Interviewer: The target is a cytoplasmic protein from unclassified candidate division Zixibacteria, or possibly one domain of it.

Target sequence: MYQALGESIEVLAVFQKGKIRPLSFKWKSRVYKISRVTSHWSAPVGKYKWHHFGIVDKDDNFFEICYDEERCSWNIKQTWKEG

Starting minibinder sequence: SVKETTLLIVKADGAYLKLNVIQTDKETIVNVTFVGQKSKEEIEDMFKEVLEVAKKNVHGLKNVTLNTVIKGAPGMFDLIRKLSRELVEELKKN

The two are predicted to dock like this:
């Protein structure tokens, strides 16, 4: 079941060689260590970009998170959960 | 021959800690930026998390210059400066 979200989240990320690598995020007081980035795309917003990441944790729970280049902030956009 | 690494932790309220390391063959510039208002414990935890990741991504520091920028946390200036210096000392051992 997909849930559409938009709330701000805490993210630890590495920016290196022009790449953004999210490593973990905290959402609803729970820390999620990112096991795998499954997809990445960007959308232009003025002269900046929003960077969207499809990610999975160790239990194969899927999340979409987004980095706003202008505000230096992260939002959770979607989550998918079986069951 | 310039290598640049940035680590960033952004809290849900928009407070953040940024570690930016610029390395050449002869020198290293470490820029630490802290913005926002957080408790002493939270600031210490943010530095710990960034340091753990920095140890895995930043090596070979030479002739280090440390710059610290702090906004929004006047009561925490000395703490953040201290933690910034400690972070550099730990990375030098790396």
């Amino acid at each position: 079941m997909y849930q559409a979200l938009g709330e701000s989240i805490e993210v630890l990320a590495v920016f290196q060689k022009g790449k953004i690598r999210p490593l973990s995020f905290k959402w609803k007081s729970r820390v999620y260590k990112i096991s795998r980035v499954t997809s990445h795309w960007s959308a232009p917003v003025g002269k900046y970009k929003w960077h969207h990441f499809g990610i999975v944790d160790k239990d194969d729970n899927f999340f979409e998170i987004c980095y706003d280049e202008e505000r230096c902030s992260w939002n959770i956009k979607q989550t998918w959960k079986e069951g | 021959s310039v290598k640049e690494t940035t680590l960033l932790i952004v809290k849900a309220d928009g407070a953040y800690l940024k570690l930016n390391v610029i390395q050449t063959d002869k020198e290293t510039i470490v820029n630490v930026t802290f913005v926002g208002q957080k408790s002493k414990e939270e600031i210490e935890d943010m530095f710990k998390e960034v340091l753990e990741v920095a140890k895995k991504n930043v090596h070979g520091l030479k002739n280090v210059t440390l710059n610290t920028v702090i906004k929004g946390a006047p009561g925490m200036f000395d703490l953040i400066r201290k933690l910034s210096r400690e972070l550099v000392e730990e990375l030098k051992k790396n």

Designer: Every structure and outcome here is a prediction, and none rests on a binding measurement.

Interviewer: Does the binder mutation Ile9Leu undermine what the starting design does well?

Designer: No, it builds on it, with a large predicted gain, and is carried forward. In the binder's first strand, isoleucine rests against target Glu10, while leucine also reaches target Leu12. Moving the side chain's branch outward probably improves the hydrophobic fit.

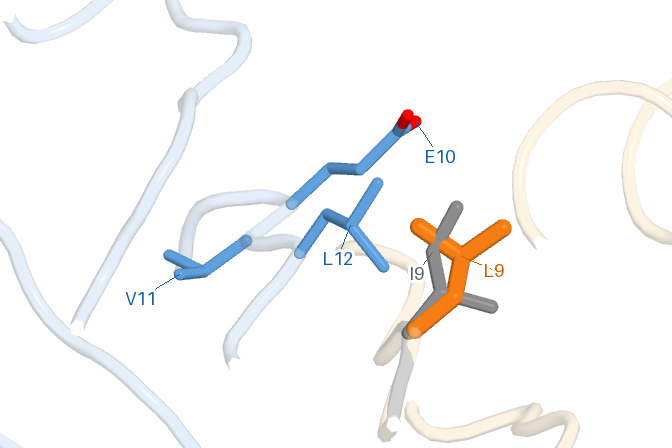
Ile9Leu beside target Glu10, Val11 and Leu12, with the old side chain gray, the new one orange and target residues blue. Only one of the repeated predictions is pictured each time, with dashes for its possible hydrogen bonds; the description keeps to bonds found in a majority of the models.

Interviewer: Is the Ala12Val candidate a weaker or stronger partner?

Designer: Much weaker, by prediction, so alanine stays. From the loop after the first strand, alanine touches target Ile9, and valine adds target Ser8 and Glu10. Those extra contacts may reflect crowding.

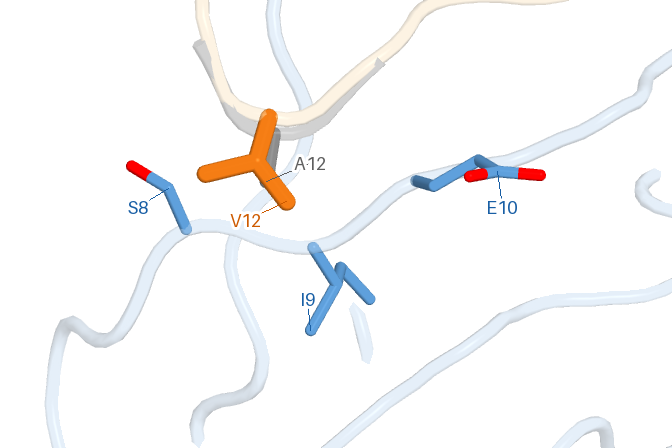
Ala12Val beside target Ser8, Ile9 and Glu10.

Interviewer: What's the likely effect of Leu7Val?

Designer: A predicted gain in binding, and it is kept. Leucine in the first strand leans on target Val14, whereas valine only grazes target Leu12, Ala13 and Val14. Binder Asn57 also gains a backbone hydrogen bond to target Gln16, so the smaller residue may let its surroundings settle closer.

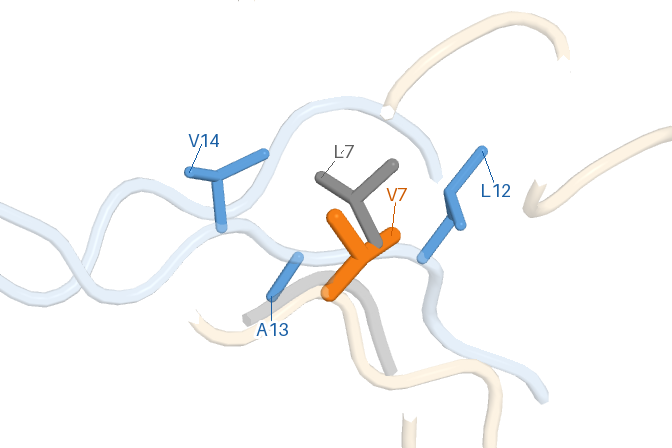
Leu7Val beside target Leu12, Ala13 and Val14.

Interviewer: Does Thr5His reduce the binder's hold?

Designer: Yes, the modelled hold drops sharply, so threonine stays. Both first-strand residues touch and hydrogen-bond to target Gln16, but with histidine, binder Asn57 loses its backbone bond to that glutamine. The ring may disturb the local fit.

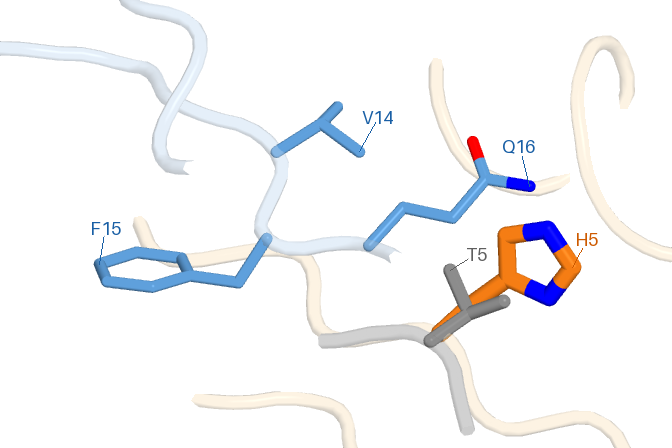
Thr5His beside target Val14, Phe15 and Gln16.

Interviewer: Asn57Glu would impair recognition of the target. True?

Designer: Not true; predicted recognition stays steady, and the candidate is set aside. This first-helix position still touches target Val14, but trades hydrogen bonds to target Gln16 and Arg21 for a salt bridge with that arginine. The exchange seems roughly even.

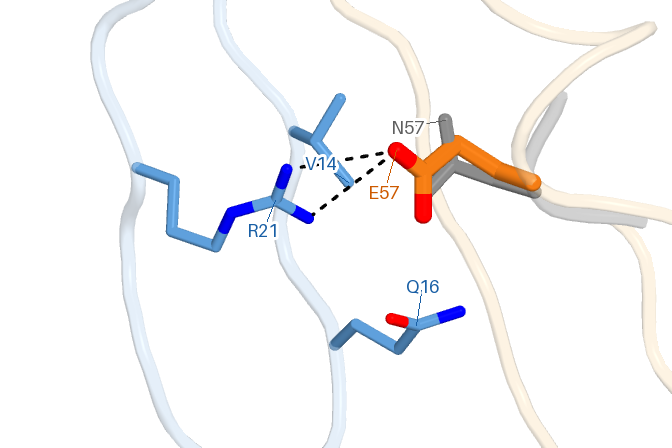
Asn57Glu beside target Val14, Gln16 and Arg21.

Interviewer: Does Val53Ala undermine the best design so far?

Designer: No, it keeps pace in the predictions, though valine is retained. From the first helix, valine meets target Leu12 and Leu23, and alanine only the former. The contact with target Leu23 appears dispensable.

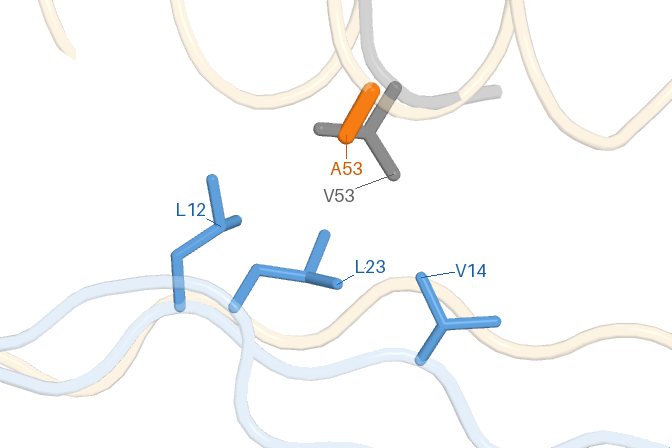
Val53Ala beside target Leu12, Val14 and Leu23.

Interviewer: Is Val7Ile+Asn57Glu+Lys92Glu a weaker or stronger partner?

Designer: Neither, as modelled, so none is adopted. Isoleucine skims the same target residues as valine, and binder Glu57 again swaps hydrogen bonds for a salt bridge to target Arg21. Binder position 92, in the second helix, has no lasting target contact with either charge.

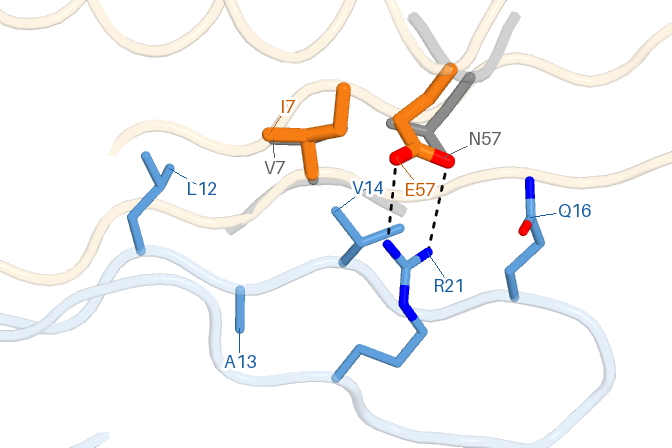
Asn57Glu and Val7Ile beside target Leu12, Ala13, Val14, Gln16 and Arg21.

Interviewer: What's the likely effect of Thr5Phe+Lys11Tyr+Asn57Trp?

Designer: A large predicted loss, so all are dropped. Phenylalanine gives up the hydrogen bond to target Gln16, tyrosine the first strand's salt bridge to target Glu10, and tryptophan the hydrogen bonds to target Gln16 and Arg21. The rings still touch those residues, which suggests that bulk cannot replace polar pairing here, though no single mutation can be blamed.

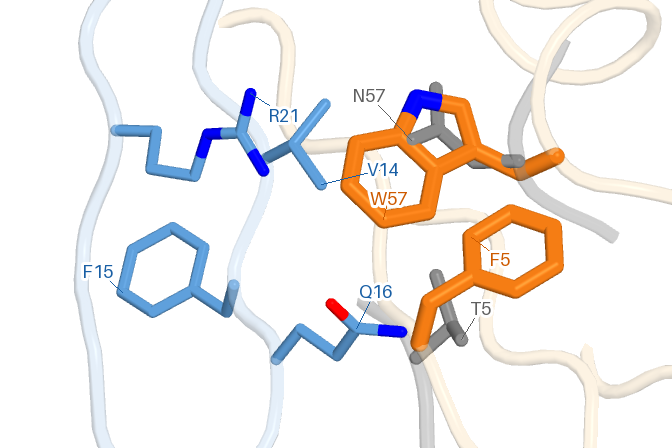
Asn57Trp and Thr5Phe beside target Val14, Phe15, Gln16 and Arg21.

Interviewer: Does Thr6Ile+Lys11Arg+Ala12Lys loosen the hold?

Designer: Yes, the computed hold is greatly reduced, and the set is rejected. In the first strand, isoleucine preserves the contacts with target Phe15, and arginine the salt bridge to target Glu10. Lysine touches target Ser8 instead of Ile9, and binder Leu9 loses target Glu10. Bulk at binder position 12 is a plausible cause, but it isn't isolated.

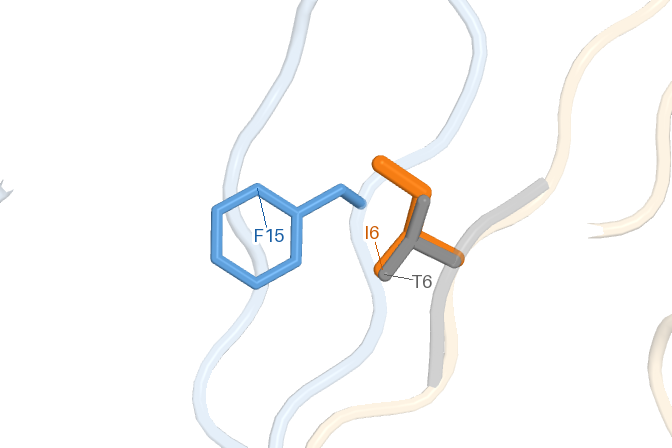
Thr6Ile beside target Phe15.

Interviewer: Ala12Val would impair recognition now that the binder carries Val7. True?

Designer: True, predicted recognition is impaired, and alanine stays. Valine again extends beyond target Ile9 to its neighbours Ser8 and Glu10. A branched side chain seems ill suited to this loop in either background.

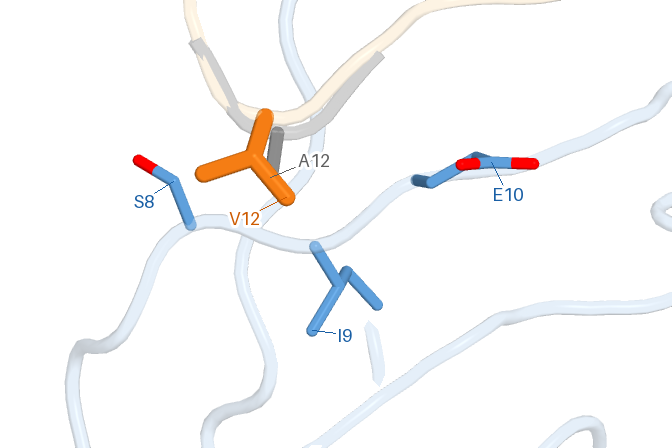
Ala12Val beside target Ser8, Ile9 and Glu10.

Interviewer: Does Thr6Ile+Val10Ser+Asn57Glu undermine what already works?

Designer: No, it improves predicted binding and becomes the best design so far. Binder Val10, in the first strand, lies against target Cys72 and Trp74. Serine instead hydrogen-bonds to that cysteine's backbone, while keeping the backbone pairing with target Val11. Binder Ile6 maintains the contacts with target Phe15, binder Glu57 forms its salt bridge to target Arg21, and binder Ala12 gains target Ser8. Since Asn57Glu alone is neutral, serine's new bond is an attractive explanation, but the gain belongs to the combination.

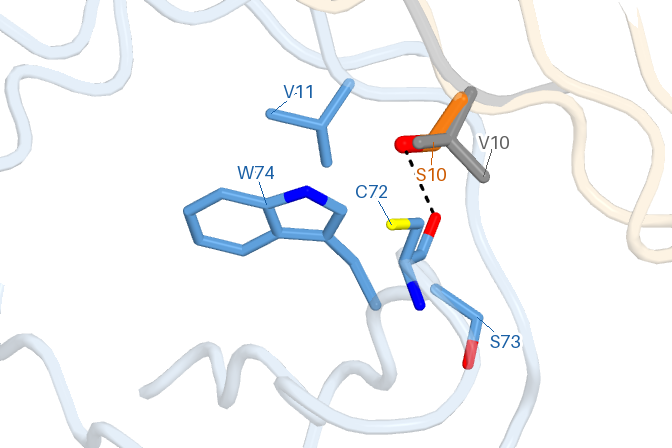
Val10Ser beside target Val11, Cys72, Ser73 and Trp74.

Interviewer: Is the Ile6Asp candidate weaker or stronger?

Designer: Apparently neither, by prediction, so isoleucine stays. Both residues touch target Phe15 and pair with its backbone. Tolerance of such different chemistry suggests that this position works mainly through its main chain.

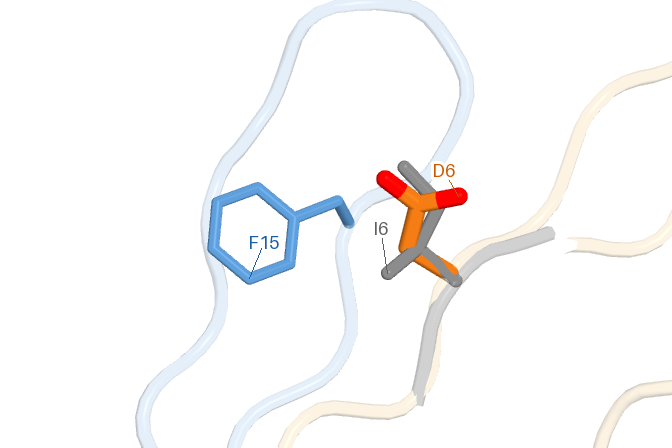
Ile6Asp beside target Phe15.

Interviewer: What's the likely effect of Leu8Met?

Designer: No real change is expected, and leucine remains. Both pair the first strand with the backbone of target Ala13 and nestle against target Phe15, Tyr67 and Cys72. Flexible, nonpolar methionine can probably fill the same space.

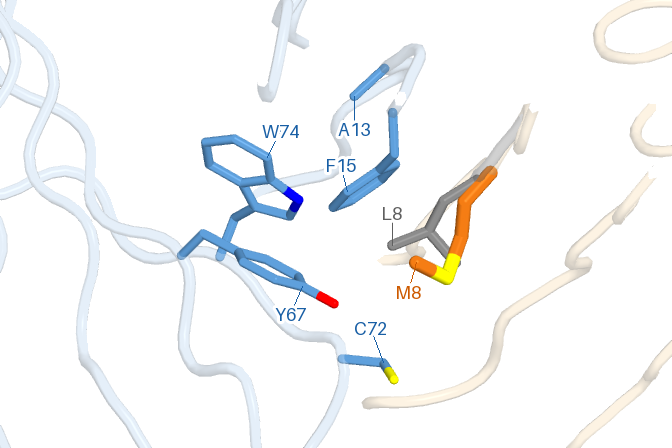
Leu8Met beside target Ala13, Phe15, Tyr67, Cys72 and Trp74.

Interviewer: Does Val7Ile+Ser10Thr+Tyr16Phe reduce the hold?

Designer: Yes, the predicted hold weakens, so none is kept. Isoleucine brushes the target much as valine does, while threonine touches target Trp74 and loses the hydrogen bond to target Cys72. Binder Leu8 and second-strand position 16 also lose that cysteine, and binder Ala12 loses target Ser8. Loosening around the cysteine may explain the combined result.

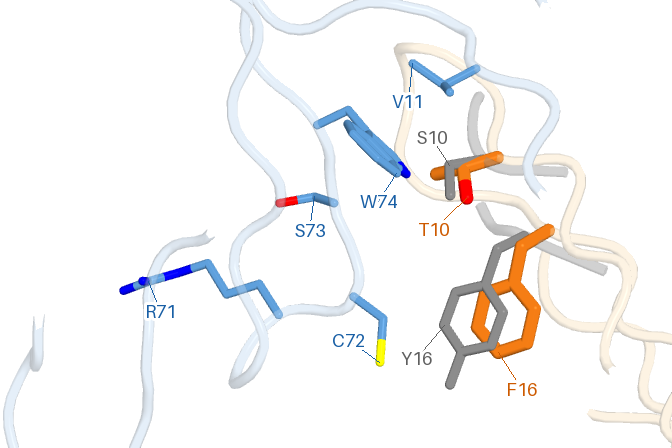
Ser10Thr and Tyr16Phe beside target Val11, Arg71, Cys72, Ser73 and Trp74.

Interviewer: Tyr16Phe alone would impair recognition. True?

Designer: Not true; modelled recognition holds steady, and tyrosine stays. Either ring rests on target Cys72, so the hydroxyl seems unnecessary. That shifts suspicion for the previous loss toward Ser10Thr or an interplay of mutations.

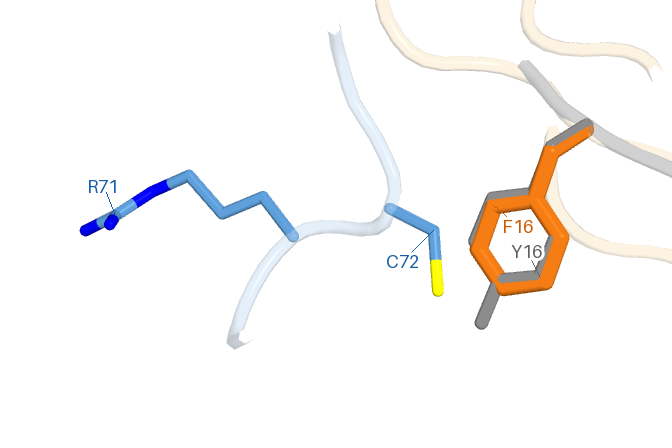
Tyr16Phe beside target Arg71 and Cys72.

Interviewer: Does Val7Ile+Phe77Glu+Leu87Ile undermine the best design so far?

Designer: No, it is predicted to keep pace, without replacing it. Isoleucine retains valine's glancing contact with target Leu12, Ala13 and Val14. Binder positions 77 and 87, in the second helix, have no consistent target contact before or after.

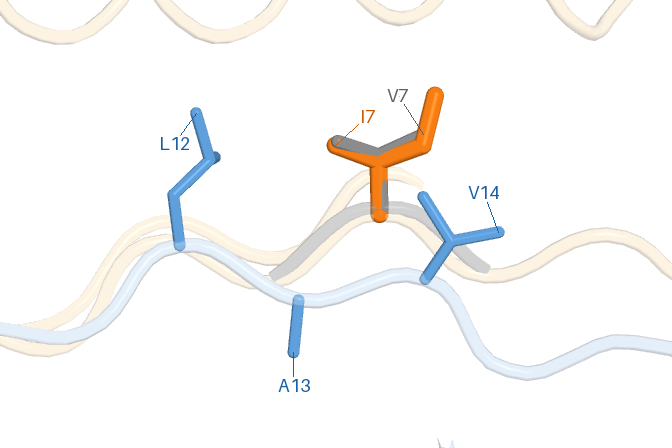
Val7Ile beside target Leu12, Ala13 and Val14.

Interviewer: Is Glu57Ala a weaker or stronger partner?

Designer: Neither, as computed, so glutamate remains. Alanine loses the contact with target Val14 and the salt bridge to target Arg21, but restores a backbone hydrogen bond to target Gln16. Either that compensates, or the lost contacts contribute little.

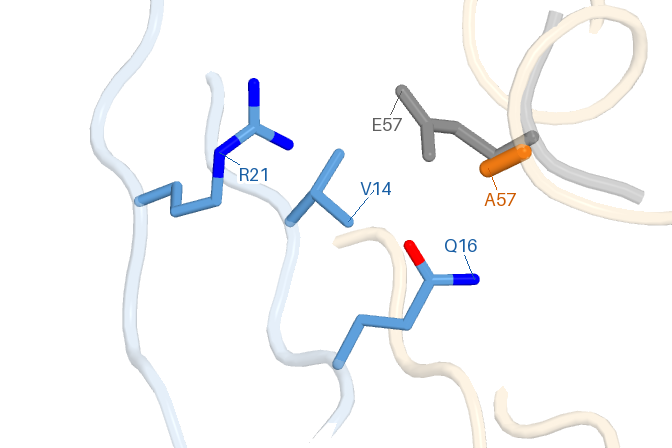
Glu57Ala beside target Val14, Gln16 and Arg21.

Interviewer: What's the likely effect of Leu8Phe?

Designer: A loss in predicted binding, so leucine stays. Phenylalanine keeps the backbone bond to target Ala13 and touches target Phe15 and Cys72, but misses target Tyr67. A rigid ring probably follows this surface less well than leucine or methionine.

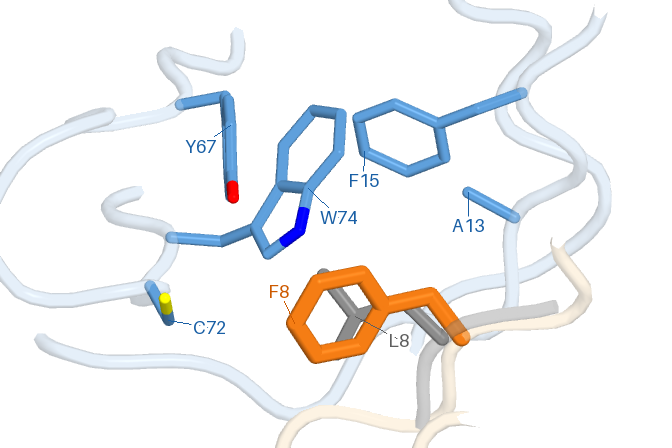
Leu8Phe beside target Ala13, Phe15, Tyr67, Cys72 and Trp74.

Interviewer: Does Ile6Val+Lys40Glu+Asn67Thr reduce the hold?

Designer: No, the expected hold is unaffected, and the set is not adopted. Valine preserves the packing and backbone bond with target Phe15. Binder positions 40, in the first helix, and 67, in the fourth strand, make no persistent target contact in either form.

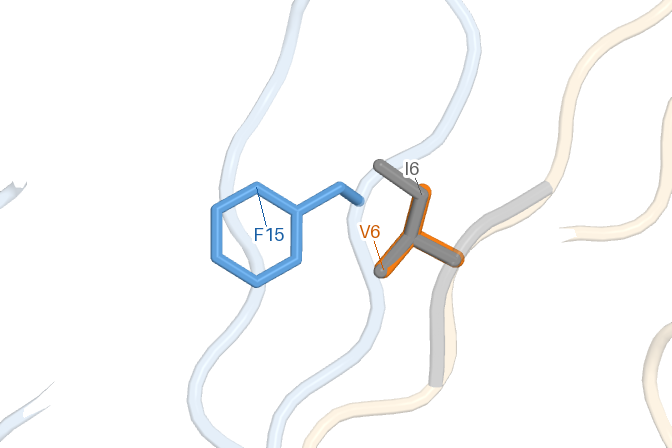
Ile6Val beside target Phe15.

Interviewer: Which candidate is best overall?

Designer: The one carrying Thr6Ile+Leu7Val+Ile9Leu+Val10Ser+Asn57Glu. It is predicted to bind far better than the start, and its interface is modelled with confidence.

Final sequence: SVKETIVLLSKADGAYLKLNVIQTDKETIVNVTFVGQKSKEEIEDMFKEVLEVAKKEVHGLKNVTLNTVIKGAPGMFDLIRKLSRELVEELKKN

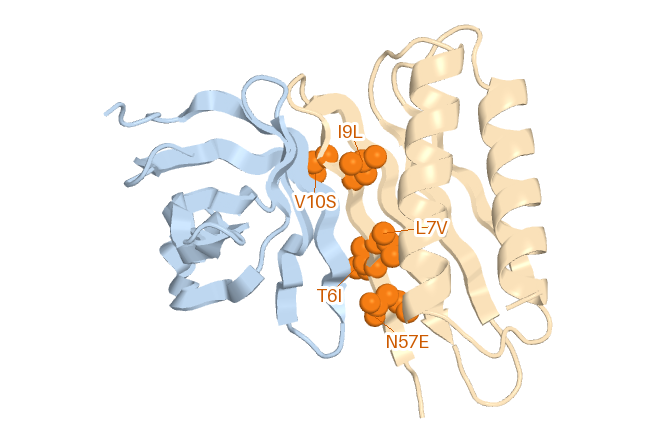
The final complex, with the target pale blue, the binder pale orange and side chains that differ from the start as orange spheres.

Interviewer: What does this target want from a binder?

Designer: The predictions favor a strand laid alongside the target's own, with binder positions 6, 8 and 10 pairing with the backbones of target Phe15, Ala13 and Val11. Along that binder strand, they prefer threonine at 5 for target Gln16, valine or isoleucine at 7, leucine or methionine at 8 for the patch around target Tyr67, and leucine at 9 to reach target Leu12. Serine at 10, bonding to target Cys72, and a positive charge at 11, facing target Glu10, have support only from combined mutations. In the following loop, small alanine is favored at 12.

Binder positions 6, 16, 53 and 57 tolerate some variety. The predictions argue against histidine at 5, phenylalanine at 8, more bulk at 12, and replacing several polar partners with aromatic rings at once.